# Side-chain replacements in a nanobody against a Paenibacillus FeS cluster biogenesis protein

The surface covered by this nanobody spans a helix near the target's N-terminus, the loop that follows it, neighbouring strands and the C-terminal tail. The target is an FeS cluster biogenesis domain-containing protein from Paenibacillus.

Target sequence: MQITYTEAAQTEISKVIGEHQAELKLVFDAEGCGCSVSGVPTLWVVNERHPEDLTADSEPRDTLYEKKHEVFFDDLMNIDWNPAKRAFSLTSSGQIFNNMMSLIDKRT

Starting nanobody: EVQLLESGGGEVQPGGSLRLSCAASGFTVGSRWMSWYRQAPGKQREWVSEIFANGDTGYAESVKGRFTISRDNAKNTLYLQMSSLRAEDTAVYYCAKFYIYSPDGEADHWGQGTLVTVKP

In silico complex, binder last:
């Protein structure tokens, strides 16, 4: 799995992360986070990697994901920022996985 | 337990200044997206200012150049320096901690508010 973050997406993510320790994780929101969007991809900011997390090939930083979710994604994906919607998008060539994707700060 | 406690409100003449404080516990102010909101009598709560974890700031057009958001991470406190106050700035001011970066943005904690009254 390979993920490209656009410069706009990197900028917005850096605002949330700041200079603190953080990892990015691509999840389906149905994992009990209390979020309103179910069954769609969501991007999390987390403190640490879980031992069972897999790492997507992405720049400038790694993106974590769970093995059970891999079948729902493509091998090559893009994350962009839409300022008019104030939301991220997750896409591949010819497919939109989520064009209103939230970034949720799960750090404790 | 996350707690937010605003203070520093009061009565002031037009053109005056106040500094609001929001003392936080249960998290580090400097690591999170924080905002000030206000609610005038009979109006909906409106966004005033924000500061992101990286230090970037934003302001509502109605307060640009008059209000300054800041934080002191050592004291774990968010501030709103208000100057050139006007009658329309009269409101209860709230600090808020945000955790969802999305079109509908969602605060997970709000303070109880502090009243600012600008009287002629």
């Amino acid at each position: 799995m390979q993920i490209t973050y656009t410069e706009a997406a990197q900028t917005e993510i850096s605002k949330v992360i700041g200079e603190h320790q953080a990892e990015l994780k691509l999840v389906f929101d149905a994992e009990g986070c209390g979020c309103s969007v179910s069954g769609v991809p969501t991007l999390w900011v987390v403190n640490e990697r879980h031992p069972e997390d897999l790492t997507a090939d992405s720049e400038p930083r790694d993106t974590l994901y769970e093995k059970k979710h891999e079948v729902f994604f493509d091998d090559l994906m893009n994350i962009d920022w839409n300022p008019a919607k104030r939301a991220f998008s997750l896409t591949s060539s010819g497919q939109i996985f989520n064009n209103m994707m939230s970034l949720i700060d799960k750090r404790t | 337990e996350v707690q937010l406690l605003e203070s520093g409100g009061g009565e002031v003449q037009p053109g005056g200044s106040l500094r609001l404080s929001c003392a936080a516990s249960g998290f580090t102010v400097g690591s999170r997206w924080m905002s000030w909101y206000r609610q005038a009598p009979g109006k909906q709560r409106e966004w005033v200012s924000e500061i992101f974890a990286n230090g970037d700031t934003g302001y509502a057009e109605s307060v640009k150049g008059r209000f300054t958001i800041s934080r002191d991470n050592a004291k774990n406190t968010l501030y709103l320096q208000m100057s050139s106050l006007r009658a329309e700035d009269t409101a209860v001011y709230y600090c808020a901690k945000f955790y969802i970066y999305s079109p509908d943005g969602e605060a997970d904690h709000w303070g109880q508010g502090t009243l600012v009254t600008v009287k002629p």

All structures and binding outcomes here are computational estimates, and none has been measured. Residues are numbered sequentially along each chain, not by an antibody scheme. Each step makes one replacement in the reference, which is the best design so far and initially the starting nanobody.

## 1. R32H

With R32H in the binder's CDR1, predicted affinity falls. The arginine forms a salt bridge with target D105, rests against target R107 and hydrogen-bonds to its backbone. The histidine variant cannot be placed reliably, but a shorter, mostly neutral side chain probably cannot maintain the salt bridge. R32 stays.

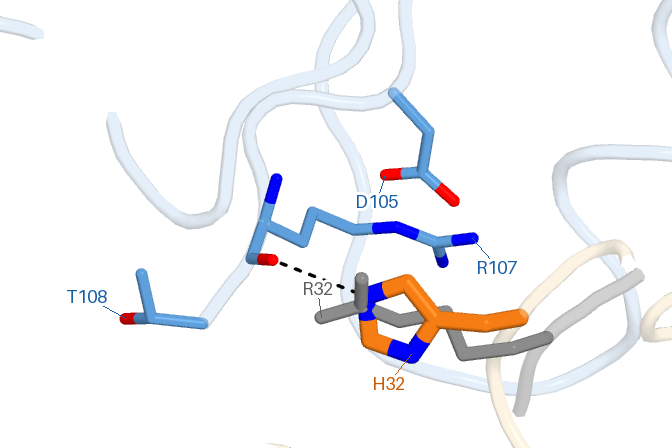
R32H beside target D105, R107 and T108, with the old side chain in gray, the new one in orange and target residues in blue. The close-ups each come from a single predicted structure, whose polar contacts are dashed; the text goes by what most predictions agree on, which may be fewer bonds.

## 2. S102D

The CDR3 replacement S102D is predicted to bind more weakly. Binder S102 lies against the target's own S102, and the model gives no dependable position for the aspartate. Added bulk or charge may be unwelcome here, and the reference is unchanged.

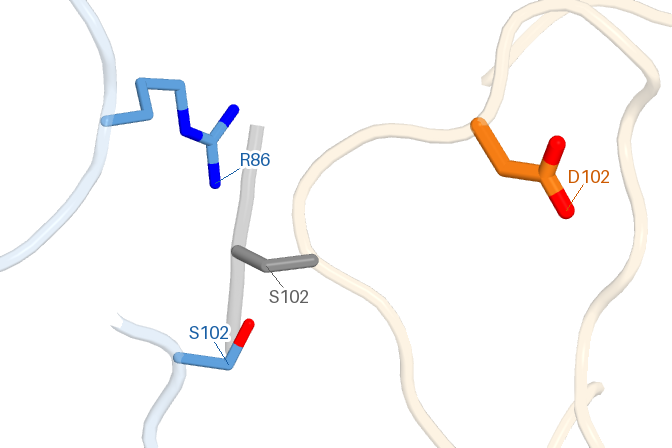
S102D, laid onto the reference pose, near target R86 and S102.

## 3. Y101H

Computed binding goes down with Y101H in CDR3. The tyrosine sits among target E12, V16, W81, F88 and L103, hydrogen-bonds to E12 and pairs its backbone with that of L103. The variant's geometry is uncertain, though histidine may be too short to span this largely hydrophobic pocket. Y101 is retained.

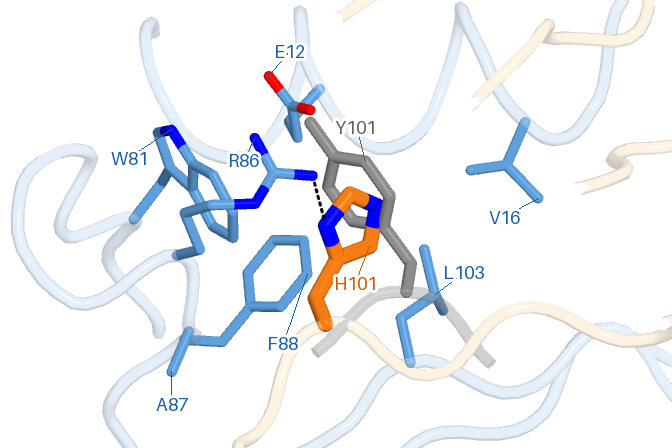
Y101H among target residues including E12, V16, W81 and F88.

## 4. Y99D

Y99D, also in CDR3, makes predicted affinity rise sharply. Aspartate keeps the backbone hydrogen bond to target D105 but gives up the tyrosine's contact with target I104, and binder R32 stops leaning on target R107. These losses do not explain the gain, although they suggest that the ring is dispensable. The Y99D design becomes the reference.

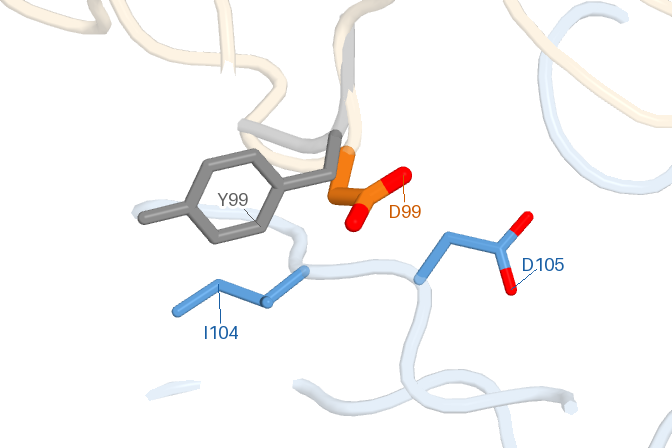
Y99D next to target I104 and D105.

## 5. S31Y

S31Y in CDR1 leaves computed binding about the same. Serine and tyrosine both touch target H20, and the larger ring finds no additional partner. The reference keeps its serine.

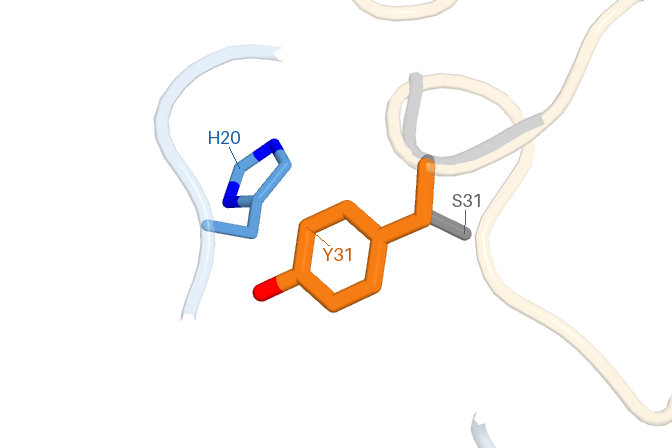
S31Y alongside target H20.

## 6. S102G

For S102G in CDR3, the predicted effect is strongly positive. Where the serine rests on target S102, glycine only grazes that residue and target R86. Binder Y101 also loses its packing against target L103.

No added contact accounts for a gain this large. Glycine may relieve crowding or permit a more favorable loop shape, which would also fit the poor result with aspartate in step 2. S102G joins Y99D in the reference.

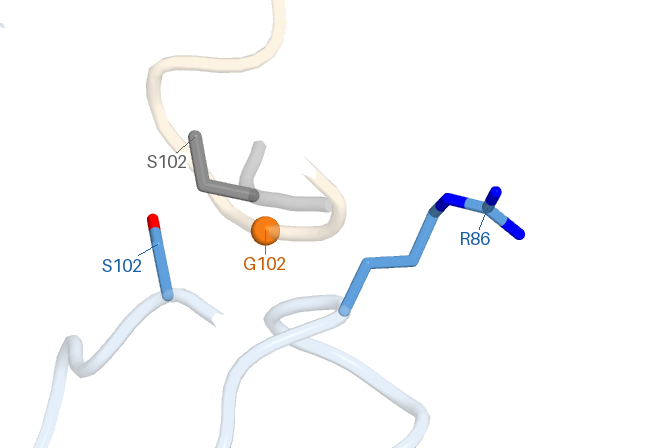
S102G near target R86 and S102.

## 7. D99G

Predicted affinity falls with D99G in CDR3. The main-chain hydrogen bond to target D105 is present before and after, so the contacts offer no explanation. The aspartate may contribute through its charge or by shaping the loop, and it is kept.

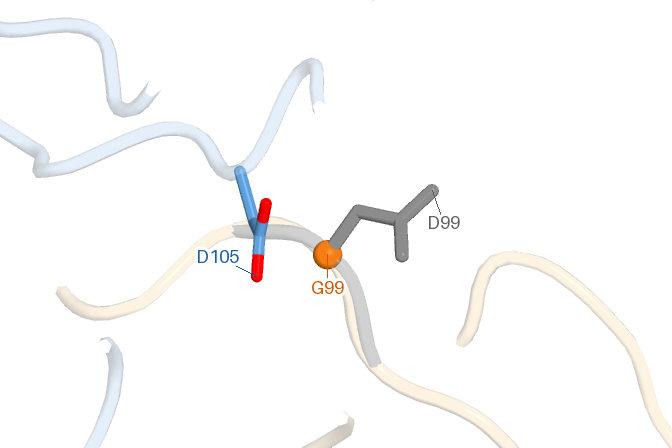
D99G opposite target D105.

## 8. D99L

At the same position, D99L has a negative predicted effect. The backbone bond to target D105 again survives, but binder R32 no longer packs closely with that residue. Aspartate has now outperformed tyrosine, glycine and leucine, suggesting that a short, polar side chain suits this site. The reference stands.

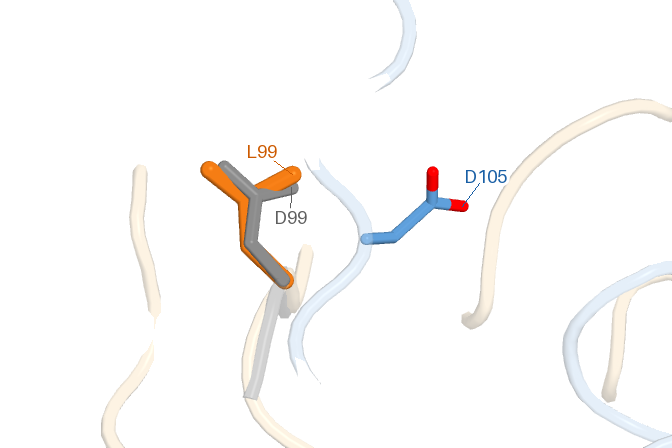
D99L with target D105.

## 9. R32A

Computed binding drops steeply with R32A in CDR1. Alanine makes no lasting contact with the target, forfeiting the salt bridge and packing with target D105 and the hydrogen bond to the backbone of target R107. A new contact between binder A53 and target V16 does not compensate. Together with step 1, this implies that arginine's reach and charge outweigh any repulsion from R107, and R32 remains.

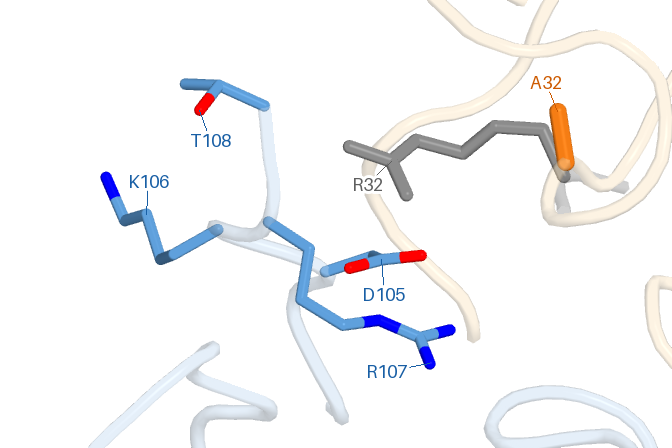
R32A beside target D105, K106, R107 and T108.

## 10. F52L

The CDR2 variant F52L is predicted to bind more weakly and is set aside. Both side chains lie against target K15. A flat phenyl ring may cover the lysine's hydrocarbon stem better than branched leucine does, although the contacts alone do not distinguish them.

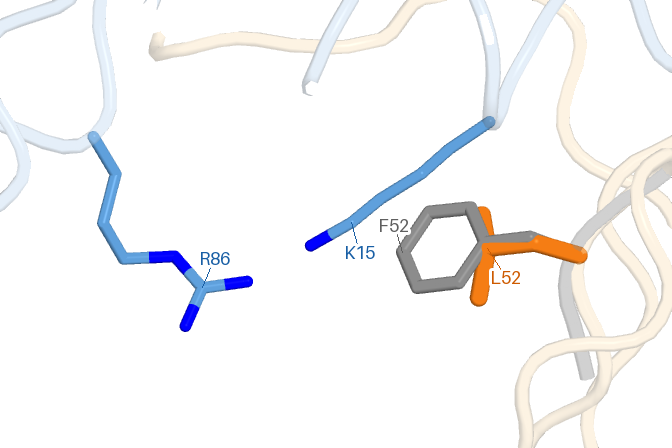
F52L near target K15 and R86.

## 11. N54L

N54L in CDR2 is roughly neutral for predicted affinity. Leucine preserves the asparagine's contacts with target S14 and K15, including the backbone hydrogen bond to K15, and also reaches target G18. The extra contact brings no evident benefit, so the replacement is not carried forward.

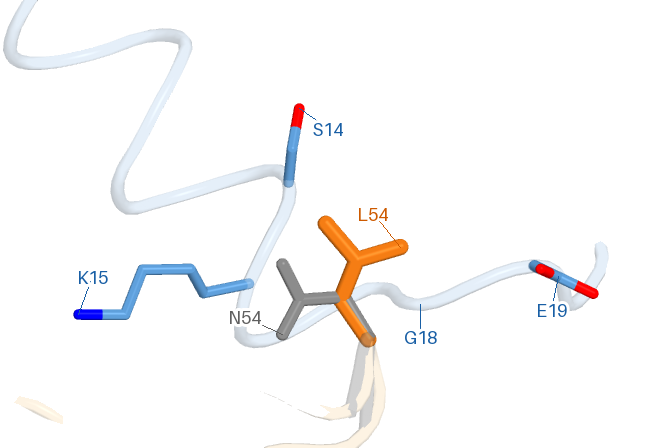
N54L by target S14, K15, G18 and E19.

## 12. P103W

With P103W in CDR3, computed binding is essentially unchanged. Proline touches target A87 and M100. Tryptophan keeps the M100 contact, loses A87 and gains hydrogen bonds to the backbones of target R86 and M100. The gains and losses may cancel, and proline stays.

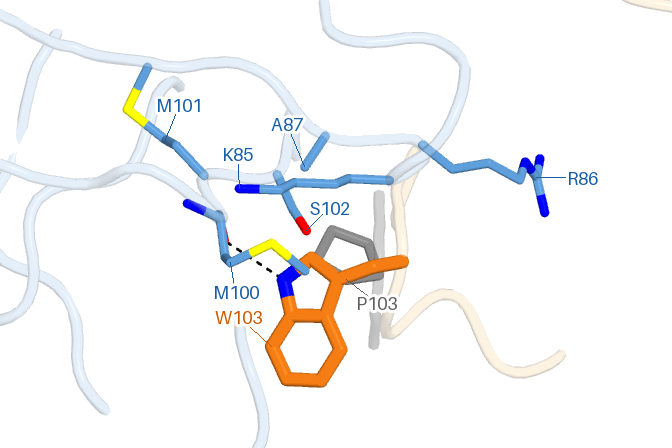
P103W among target residues including R86, A87 and M100.

## 13. F52Y

F52Y in CDR2 lowers predicted affinity. Tyrosine meets target K15 as phenylalanine does, leaving the decline unexplained by contacts. Its hydroxyl may be shielded from water without gaining a partner. Since leucine also fares worse, the site appears to prefer a nonpolar aromatic ring, and F52 is retained.

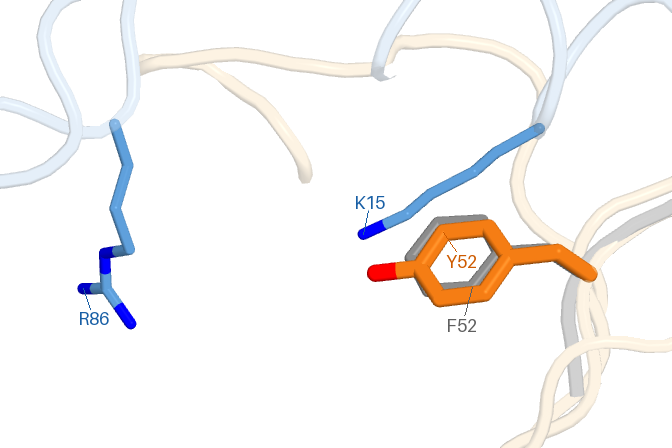
F52Y next to target K15 and R86.

## 14. D104E

The CDR3 replacement D104E has no appreciable predicted effect. Either acidic side chain merely brushes target S102, consistent with a peripheral position where extra length matters little. The reference keeps D104.

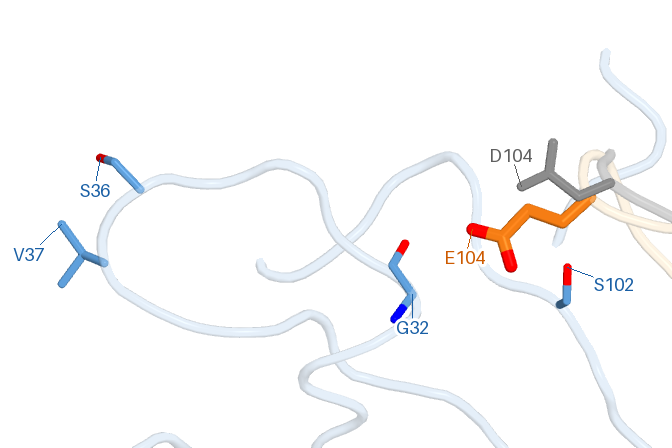
D104E with target G32, S36, V37 and S102.

## 15. A53E

A53E in CDR2 is predicted to bind far more weakly. Glutamate retains alanine's backbone hydrogen bond to target K15 and adds packing with target V16 and G18, a hydrogen bond to H20 and a salt bridge to R107. However, it also approaches the negative charge of target D105, and binder S31 loses contact with target H20. Repulsion, crowding or the cost of burying a charge may outweigh the new interactions. Alanine stays.

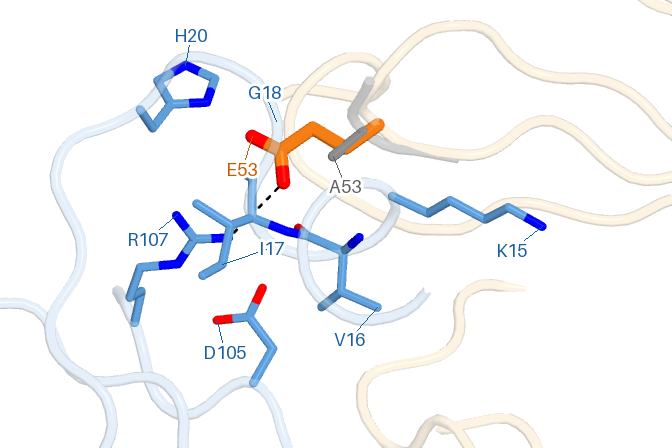
A53E amid target residues including K15, V16, H20, D105 and R107.

## 16. Y101R

Predicted affinity holds about level with Y101R in CDR3. Arginine turns the hydrogen bond with target E12 into a salt bridge, still lies against target V16 and W81, and keeps the backbone bond to target L103. It loses the packing with target E12 and F88 and comes near the positive charges of target K15 and R86. These changes plausibly balance, with arginine supplying reach that histidine lacks. The reference keeps Y101.

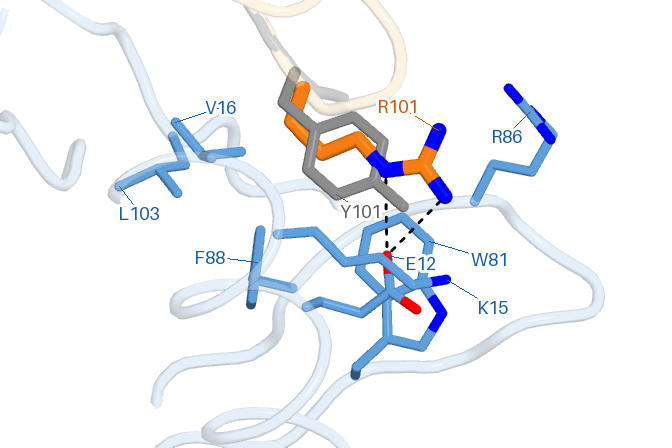
Y101R surrounded by target E12, K15, V16, W81, R86, F88 and L103.

## Final design

The best design overall carries Y99D and S102G and is predicted to bind far more tightly than the starting nanobody. Its interface is modelled with confidence.

Final sequence: EVQLLESGGGEVQPGGSLRLSCAASGFTVGSRWMSWYRQAPGKQREWVSEIFANGDTGYAESVKGRFTISRDNAKNTLYLQMSSLRAEDTAVYYCAKFDIYGPDGEADHWGQGTLVTVKP

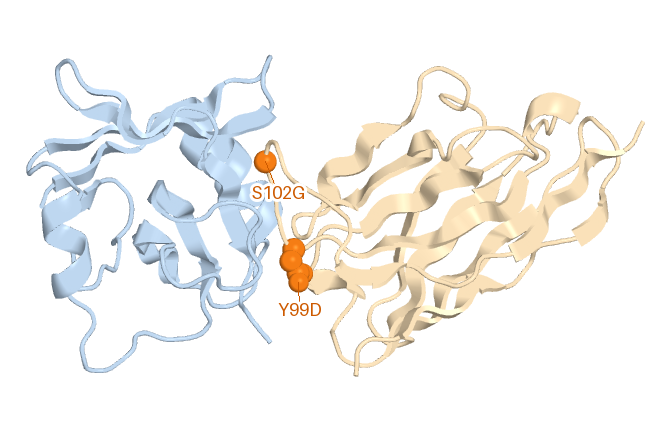
The final complex, with the target in pale blue, the binder in pale orange and the Y99D and S102G replacements as orange spheres.

## What the target wants from a binder

The predictions favor a CDR3 that runs along the target's C-terminal strand, with binder positions 99 and 101 bonding through their backbones to target D105 and L103. They prefer aspartate at binder 99 over tyrosine, leucine or glycine, and glycine at binder 102 over serine or aspartate, though direct contacts explain neither preference. Binder 101 appears to need a long side chain with a polar tip, able to cover target V16 and W81 while reaching E12. Tyrosine and arginine both serve, whereas histidine does less well.

In the other loops, the models favor arginine at binder 32 facing target D105, phenylalanine at binder 52 against target K15, and alanine over glutamate at binder 53. Binder positions 31, 54, 103 and 104 tolerate the replacements tried without benefiting from them. The predictions argue against shortening binder R32, exchanging F52 for leucine or tyrosine, and bringing an acidic side chain from position 53 close to target D105, even when it adds contacts.